# Mutating an antibody Fv against a GNAT family N-acetyltransferase

The target is a GNAT family N-acetyltransferase from Hyphomicrobiales: MIEANLLRTLEEKVAIEEAQFDDLPAIIAIDSDLTGIQKPETWYGYYAPVMTGAQRTFMVARHDGAVVGYVVGEVRAWEFGSPPCGWLFAIGVRKDVRLAGIGTLLFNALQERFRRLGVHTMRTMLHIDDHLLISFFRSHGMTAGPFIELEMGISSGPGDA

The starting Fv, with its heavy chain (HC) and light chain (LC) each numbered sequentially: VH: EVQLQQSGAELVRPGSSVKISCKGSGYDFTRRAINWVKQRPGQGLEWIGQIWPGSGVINYNGKFKGKATLTADKSSSTAYMQLSSLTSEDSAVYFCASLFLENDELKTFWGQGTSVTVSS VL: DIVLTQSPASLTVSLGQRATISCRASESLDYGSYTFLHWYQQKPGQPPKLLIYRGDKLESGIPARFSGSGSRTDFTLTINPVEADDVATYYCQQLKKRPLTFGGGTKLEIK

Predicted starting complex, target first:
């Protein structure tokens, strides 16, 4: 856990703000660097509903005018019988600033947004082998929830030419 | 089935304030923003700002900062816009609107409009 | 702020003819596959009604004689054929950046 006075100092240097259209190239670059996958259409899809009043939260961390991190979440309700909860879809910090507590600022900002929306549970999903990200979420108080993920392959059709 | 019902027409004096309401029904009021739009007689549409009632986030058009104040009451599913220091330039029809993207389709719902007339 | 310039300001056509309305943006309204430009119809005493979203996609319940085209900074609403019910003012609107902005409107009249 980052000490309260270190977090206060970081908050004086780093602004957590609503994502804007012009932030998208930087966000895509950060995500590509972290994952090795370029998926700009995914990020446009996360952004577009923000402008139209969906309950999507899309925030960036900004330091000296540059985007250094992002967080995306949304309130979901009644899927799989779940009462309203907050889903964290994506969180990322540039590799060169990750240990500066930027991820904690982004996580806390999303948690506060969900709290104001009257949500009492926050959830996420991540690859079972992503030990660094698992560690990060566990250090913020997240634990295994009541749901499991199940998957099945869907075969190609027998008549494909 | 989504409906936005606005309060009635207002005739007010210069220098006063007016508060317009917009009551949403047929959807979860806390999951969609309420946008406010001004239309002067014979003129186009001008966005004033938006409020997300669930989070309390408010974004204003800079032209309307200090003129318009947006609030919302979640328990009554009602958004409000207060216009202050009224002048003849504020005489217009004011709309509330919910604009949202669902399955990549834009859906829009508009209130019926509230006429504000500022007259000495 | 993104400025949307519509032309013409007013347009008079005969029933059955084609009406073409232009909207020019001060910056691109495309990013990747997303187009942030929308078209509305407004009749006197009524709120605006969405016709076309994301440049060229027809809203549910809107007649197929309405169509949208264009990309980047130049967009067109086409009404073909024009019917009596189409007497209205038409607005383009962008959802790319705050503040949200509208075009100045194009008033369509029947000769």
């Amino acid at each position: 856990m980052i000490e309260a006075n270190l977090l206060r100092t970081l908050e004086e240097k780093v602004a957590i703000e609503e994502a804007q259209f012009d932030d998208l190239p930087a966000i895509i670059a950060i995500d590509s660097d972290l994952t090795g996958i370029q998926k700009p259409e995914t990020w446009y899809g996360y952004y577009a509903p923000v402008m139209t009043g969906a309950q999507r939260t899309f925030m960036v961390a900004r330091h000296d005018g540059a985007v250094v991190g992002y967080v995306v979440g949304e309130v979901r309700a009644w899927e799989f019988g779940s009462p309203p909860c907050g889903w964290l879809f994506a969180i990322g910090v540039r590799k060169d600033v990750r240990l500066a507590g930027i991820g904690t600022l982004l996580f806390n900002a999303l948690q506060e947004r969900f709290r104001r929306l009257g949500v009492h549970t926050m959830r996420t999903m991540l690859h079972i082998d992503d030990h660094l990200l698992i560690s990060f979420f566990r250090s913020h108080g997240m634990t295994a929830g009541p749901f499991i993920e199940l998957e099945m392959g869907i075969s190609s059709g027998p008549g494909d030419a | 089935e989504v409906q936005l019902q606005q309060s009635g027409a207002e005739l007010v004096r210069p220098g006063s304030s007016v508060k317009i309401s917009c009551k949403g029904s047929g959807y979860d009021f806390t999951r969609r923003a309420i946008n406010w739009v001004k239309q002067r007689p014979g003129q186009g549409l001008e966005w004033i700002g938006q409020i997300w009632p669930g989070s309390g986030v408010i974004n204003y058009n800079g032209k309307f900062k200090g003129k318009a104040t947006l609030t919302a009451d979640k328990s009554s599913s009602t958004a409000y816009m207060q216009l202050s220091s009224l002048t003849s330039e504020d005489s217009a029809v004011y709309f509330c609107a919910s604009l949202f993207l669902e399955n990549d389709e834009l859906k829009t719902f508009w209130g019926q409009g509230t006429s504000v007339t500022v007259s000495s | 702020d993104i400025v949307l310039t519509q032309s013409p300001a007013s347009l008079t056509v005969s029933l059955g003819q084609r009406a073409t309305i232009s909207c020019r943006a001060s910056e691109s309204l495309d990013y990747g596959s997303y187009t942030f430009l929308h078209w509305y119809q407004q009749k006197p005493g009524q709120p605006p009604k969405l016709l076309i979203y994301r440049g060229d996609k027809l809203e549910s319940g809107i007649p197929a004689r309405f169509s949208g085209s264009g990309s980047r900074t130049d967009f067109t609403l086409t009404i073909n054929p024009v019917e009596a019910d189409d007497v209205a003012t038409y607005y383009c609107q962008q959802l790319k950046k705050r503040p949200l902005t509208f075009g100045g409107g194009t008033k369509l009249e029947i000769k």

All structures and binding effects here are inferred by computation, not observed in experiments.

## 1. HC R32Y

One would expect the HC R32Y mutant to bind the target more tightly than the starting design. In CDR-H1, Arg32 only grazes the target's Gly53–Ala54–Gln55 loop, whereas tyrosine settles against Gly53 and Ala54. Such small residues leave their backbone exposed, and a flat ring probably covers it better than a flexible, charged chain. The mutation is kept.

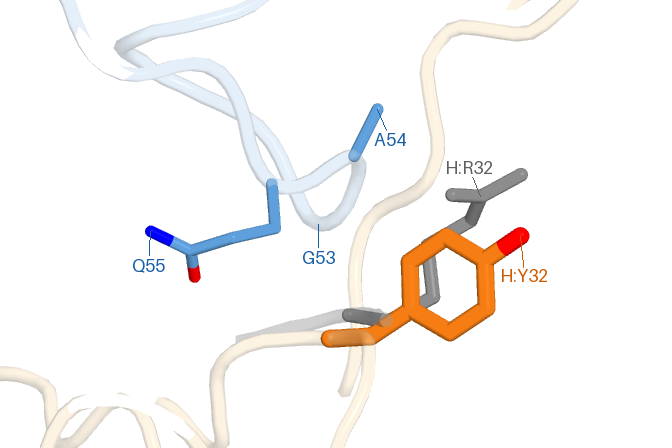
HC R32Y beside target Gly53, Ala54 and Gln55, with the old side chain in gray, the new one in orange and target residues in blue. Only one of the repeated predictions is pictured each time, with dashes for its possible hydrogen bonds; some don't hold up in repeat predictions, and the text doesn't count them.

## 2. LC K96W

The model's verdict on LC K96W is severely impaired binding relative to the best design so far. Lys96, in CDR-L3, rests against target Phe21 and makes a backbone hydrogen bond to target Tyr47. The mutant cannot be placed reliably on the target, so the explanation is a guess: a rigid indole may not fit where a slender lysine does. Lys96 stays.

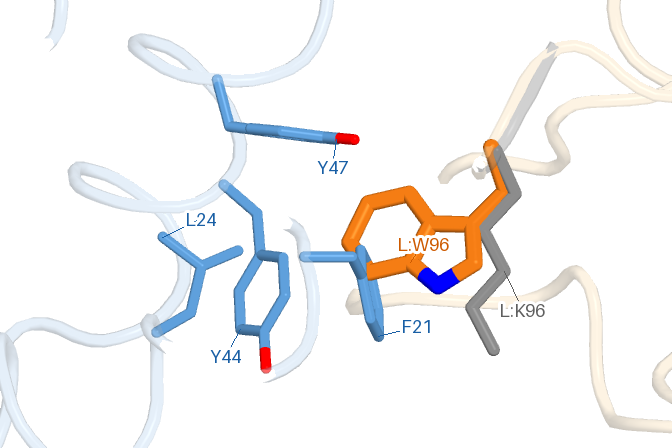
LC K96W laid onto the earlier design's pose, with target Phe21, Leu24, Tyr44 and Tyr47.

## 3. HC G54A

In the HC G54A mutant, predicted recognition of the target is poorer than in the best design so far. Gly54 of CDR-H2 lies just within reach of target Arg116 and Leu117. The added methyl meets Leu117, but HC Arg31 loses a backbone-to-backbone hydrogen bond with target Gln55. Perhaps alanine nudges the neighboring loops out of position, so glycine remains.

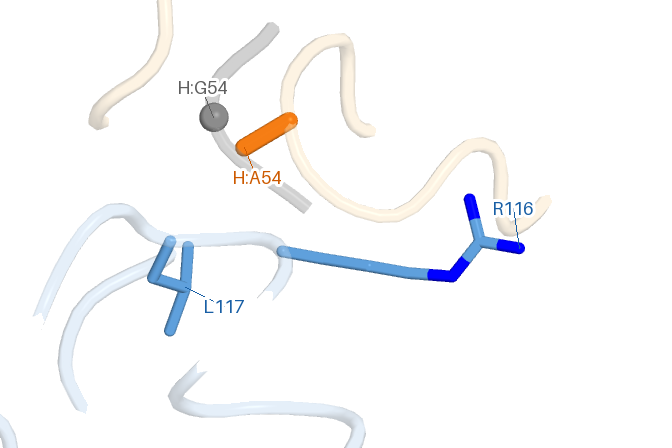
HC G54A near target Arg116 and Leu117.

## 4. LC L95F

The modelled grip of the LC L95F mutant neither tightens nor loosens appreciably. In CDR-L3, phenylalanine presses against target Met51 and Thr52, which leucine only brushes. HC Trp52 also gains contact with target Val50, and HC Ser55 a backbone hydrogen bond to target Arg116, but HC Leu101 comes away from target Ala48 and Thr52. The gains and losses seem to cancel, and the mutation is not kept.

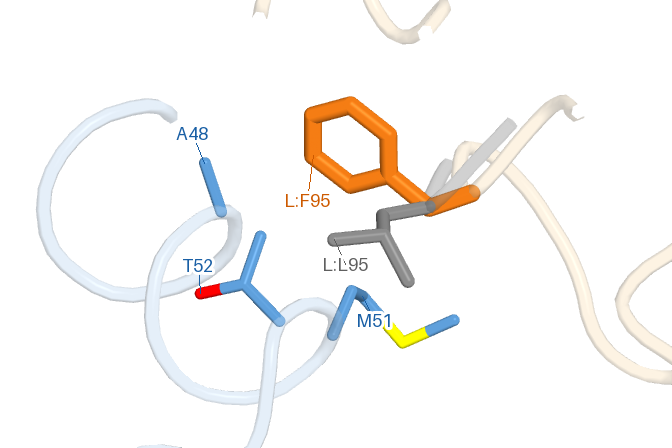
LC L95F with target Ala48, Met51 and Thr52.

## 5. LC R98Q

For the LC R98Q mutant, the interface is predicted to bind far worse than that of the best design so far. Arg98 of CDR-L3 hydrogen-bonds to the backbone of target Val50 and lies along Met51. With glutamine, no trustworthy binding mode emerges. It can donate hydrogen bonds too, which suggests that arginine's reach or charge is what matters. Arg98 is retained.

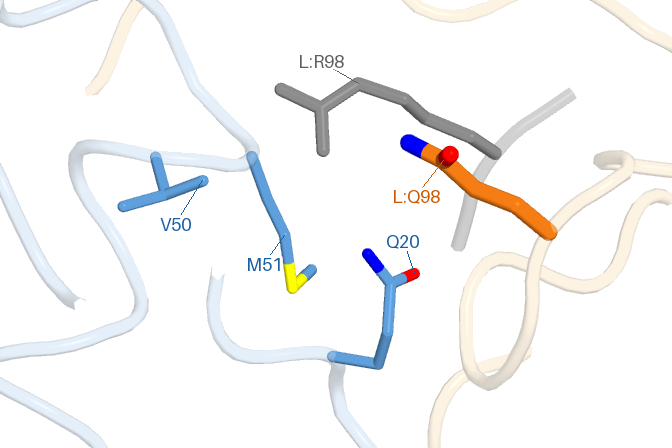
LC R98Q near target Gln20, Val50 and Met51.

## 6. LC S33V

One would expect the LC S33V mutant to bind much more weakly than the best design so far. Ser33, in CDR-L1, hydrogen-bonds to target Glu41 through both backbone and side chain, while the mutant's placement is too uncertain to read contacts from. Valine removes the hydroxyl, but that need not be the cause: branching right next to the backbone could strain this loop. Serine stays.

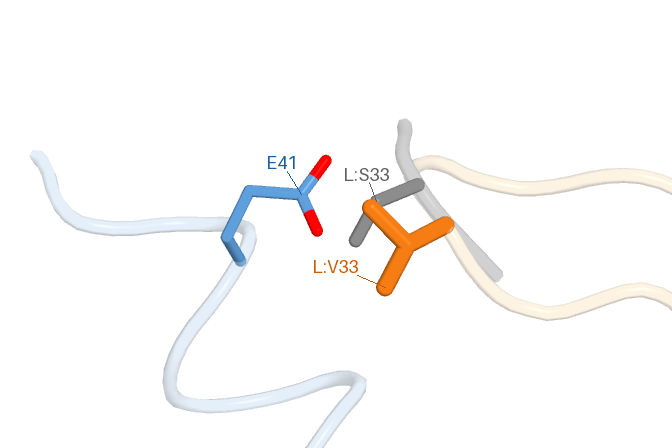
LC S33V beside target Glu41.

## 7. LC R98P

For LC R98P, the model returns greatly impaired binding and no dependable arrangement of the complex. Proline cannot reproduce arginine's hydrogen bond to the target's Val50 backbone and has little length to lay along Met51. It may also distort CDR-L3, although the glutamine result suggests that losing arginine is damaging enough. The mutation is dropped.

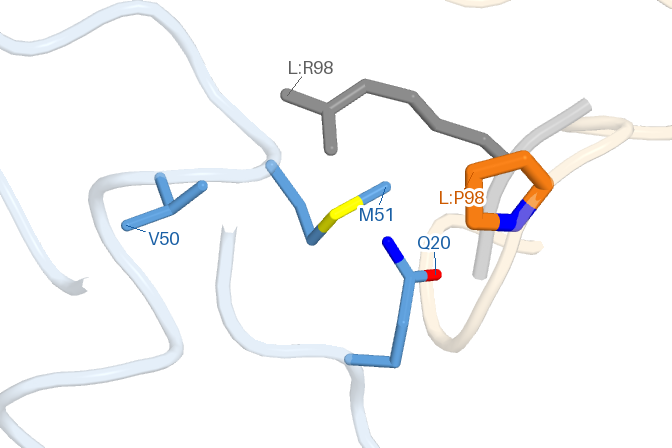
LC R98P near target Gln20, Val50 and Met51.

## 8. HC W52D

In the HC W52D mutant, predicted recognition is greatly improved over the best design so far. Trp52 of CDR-H2 leans on target Gly53, Ala54 and Gln55, whereas aspartate only skims Gly53 and Ala54. Meanwhile, LC Arg98 gains a salt bridge to target Glu18.

A plausible reading is that the bulky indole holds the Fv slightly off its best seating, and removing it lets another loop engage. Plenty of contact does not prove that a residue is helping. W52D is carried forward alongside R32Y.

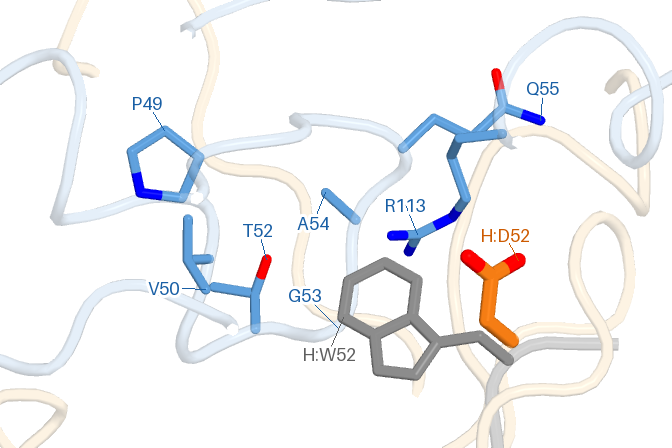
HC W52D with target Pro49, Val50, Thr52, Gly53, Ala54, Gln55 and Arg113.

## 9. LC L95M

The computed grip of the LC L95M mutant loosens relative to the best design so far, which is now HC R32Y/W52D. Methionine, like leucine, makes only glancing contact with target Met51 and Thr52, so the contacts do not explain the drop. Its flexibility may support CDR-L3 less well than leucine or phenylalanine does. Leu95 remains.

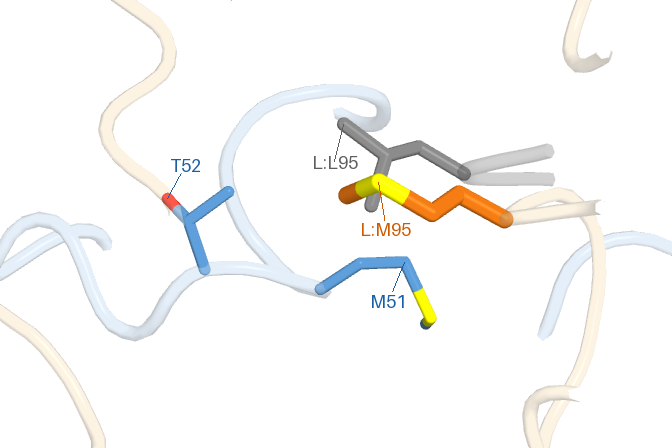
LC L95M near target Met51 and Thr52.

## 10. HC L99I

With HC L99I, the interface is predicted to bind about as well as in the best design so far. This CDR-H3 position sits against target Thr52 with either isomer. Similar nonpolar bulk appears to do the job wherever the side chain branches, and leucine is left in place.

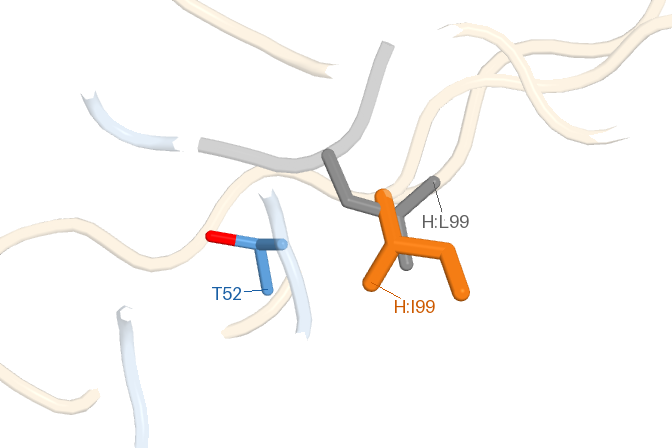
HC L99I against target Thr52.

## 11. LC Y34W

One would expect the LC Y34W mutant to bind about as tightly as the best design so far. Tyr34 of CDR-L1 covers target Tyr44, Gly45 and Ala48, a helical face where the small residues leave room for a ring. Tryptophan covers the same patch, and its extra size brings no evident benefit. Tyrosine stays.

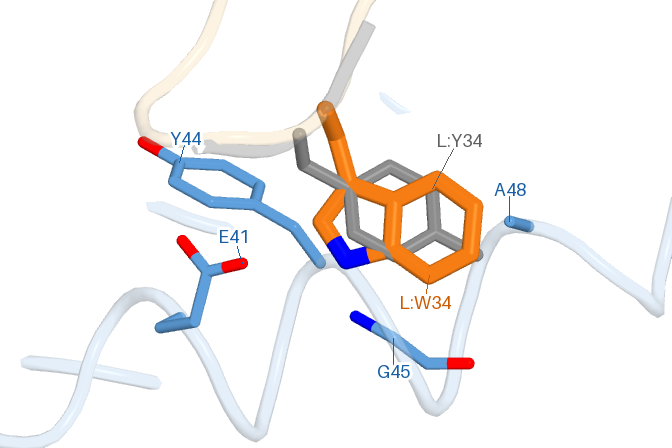
LC Y34W with target Glu41, Tyr44, Gly45 and Ala48.

## 12. LC Y34Q

The model points to impaired binding for LC Y34Q. Glutamine holds no lasting contact with the target, abandoning the Tyr44–Gly45–Ala48 patch. HC Asp52 moves against target Gly53, but HC Leu99 loses target Thr52, HC Leu101 loses target Pro49, and LC Phe36 loses target Tyr47. A ring at LC position 34 thus seems to help seat both chains. The mutation is discarded.

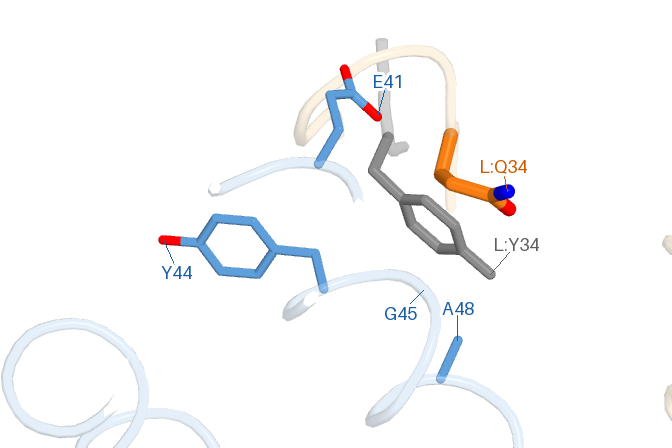
LC Y34Q with target Glu41, Tyr44, Gly45 and Ala48.

## 13. LC R98Y

In the LC R98Y mutant, predicted recognition is far poorer than in the best design so far. Tyrosine still touches target Met51, but forms neither the Glu18 salt bridge nor the hydrogen bond to the Val50 backbone. HC Thr30 gains a hydrogen bond to target Gln55, while HC Arg31, HC Leu99 and LC Phe36 lose contact with target Gln55, Thr52 and Tyr47, respectively.

Taken with glutamine and proline, this suggests that the site needs arginine's long reach and charged, hydrogen-bonding tip. Arg98 stays.

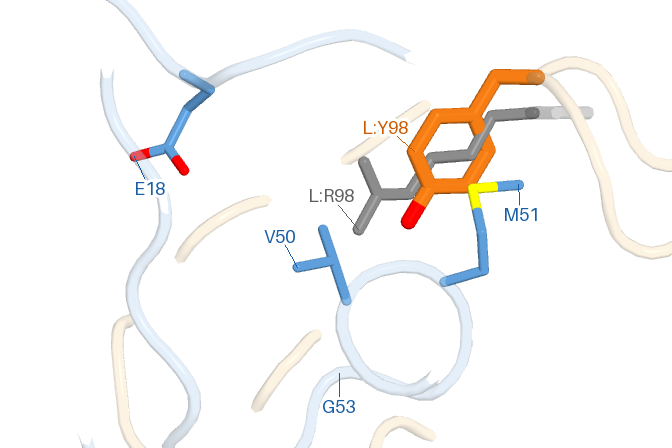
LC R98Y with target Glu18, Val50, Met51 and Gly53.

## 14. LC S33F

The modelled grip of the LC S33F mutant is essentially that of the best design so far. Serine's hydrogen bonds to target Glu41 give way to a ring resting on that residue, and HC Ser55 picks up a backbone hydrogen bond to target Arg116. The Glu41 bonds therefore look replaceable. Valine's problem may have been its branched shape, though it was tried before W52D was added. Serine is retained.

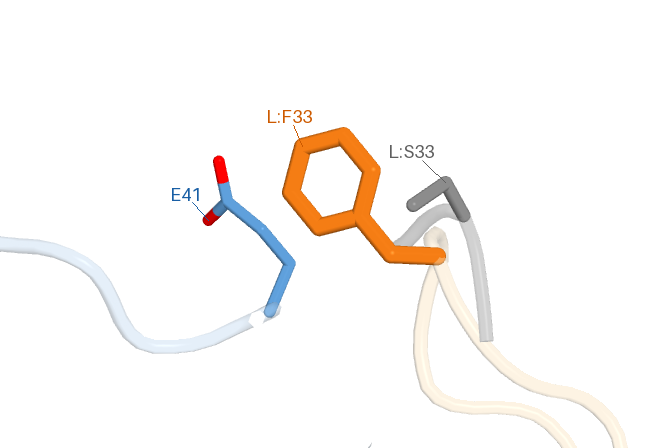
LC S33F beside target Glu41.

## 15. LC Y31Q

For the LC Y31Q mutant, the interface is predicted to bind worse than that of the best design so far. Tyr31 of CDR-L1 nestles against target Phe21 and Tyr44. Glutamine reaches both and even adds a hydrogen bond to Tyr44. That bond probably cannot repay the loss of a broad ring beside aromatic partners, especially as an amide must shed water to form it. Tyr31 stays.

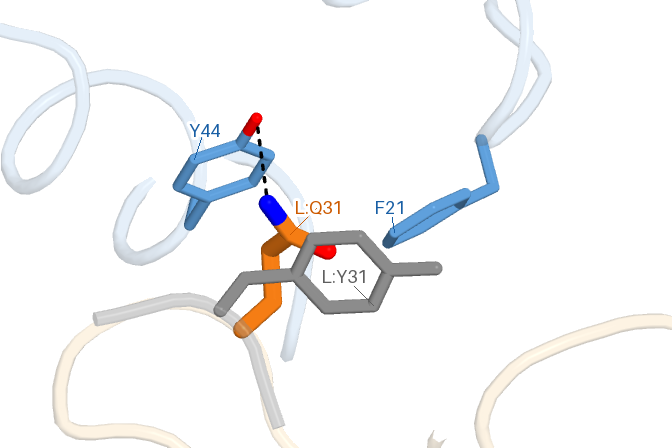
LC Y31Q with target Phe21 and Tyr44.

## 16. LC Y34F

One would expect the LC Y34F mutant to bind about as tightly as the best design so far. Phenylalanine keeps tyrosine's contacts with target Tyr44, Gly45 and Ala48, so the hydroxyl looks dispensable. Together with tryptophan and glutamine, this points to the aromatic surface as the useful feature. The mutation is not adopted.

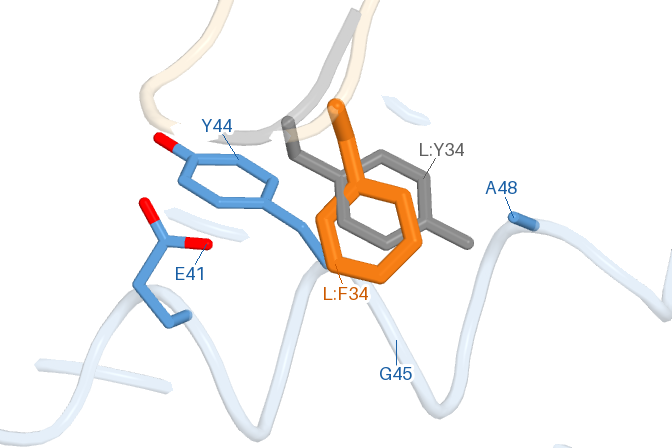
LC Y34F with target Glu41, Tyr44, Gly45 and Ala48.

## 17. HC L101Y

For HC L101Y, the model gives improved binding over the best design so far. In CDR-H3, Leu101 lies against target Ala48 and Pro49. Tyrosine keeps those contacts, extends to Thr52 and makes a backbone hydrogen bond to Gln55, while HC Ser55 gains a backbone hydrogen bond to target Arg116. The longer side chain seems well suited to spanning the end of the helix and the loop beyond it. The mutation is kept.

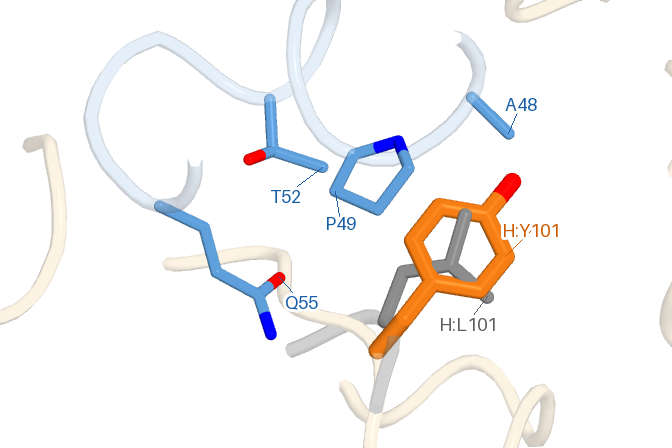
HC L101Y with target Ala48, Pro49, Thr52 and Gln55.

## What this target wants from a binder

The best design overall is HC R32Y/W52D/L101Y with an unchanged LC. It has a confidently modelled interface and is predicted to bind far better than the starting Fv.

Its sequence is: VH: EVQLQQSGAELVRPGSSVKISCKGSGYDFTRYAINWVKQRPGQGLEWIGQIDPGSGVINYNGKFKGKATLTADKSSSTAYMQLSSLTSEDSAVYFCASLFYENDELKTFWGQGTSVTVSS VL: DIVLTQSPASLTVSLGQRATISCRASESLDYGSYTFLHWYQQKPGQPPKLLIYRGDKLESGIPARFSGSGSRTDFTLTINPVEADDVATYYCQQLKKRPLTFGGGTKLEIK

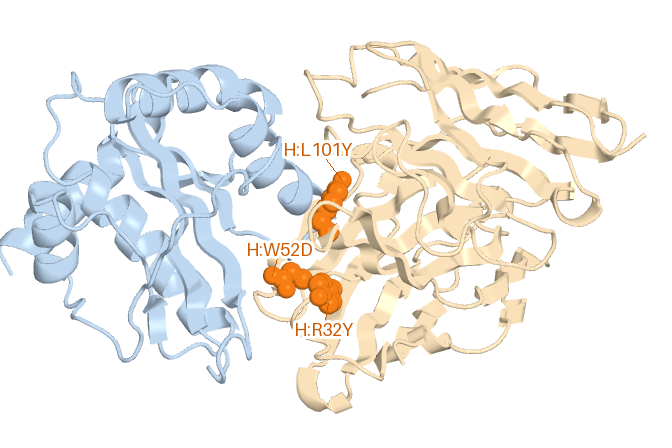
The final complex, with the target in pale blue, the binder in pale orange and the side chains that differ from the start as orange spheres.

On the LC, the predictions favor keeping Arg98, which links target Glu18, Val50 and Met51, and Lys96 beside target Phe21 and Tyr47. They favor aromatic rings over the target's helical surface: Tyr31 against Phe21 and Tyr44, and tyrosine, phenylalanine or tryptophan at position 34 over Tyr44, Gly45 and Ala48. LC Phe36 on that same surface and the salt bridge from LC Lys97 to target Asp22 also feature in the interface, though neither was varied.

On the HC, the predictions favor tyrosines at 32 and 101, around the target's Ala48–Gln55 stretch, and a small aspartate in place of tryptophan at 52. Position 54 does better as glycine, and 99 accepts leucine or isoleucine.

The changes they disfavor most are replacing LC Arg98, putting tryptophan at LC 96 and putting valine at LC 33. Glutamine at LC 31 or 34, methionine at LC 95 and alanine at HC 54 carry smaller predicted costs. Judge each mutation across the whole interface, since a new contact can come with losses elsewhere, and the largest predicted gain here comes from a side chain that touches the target less.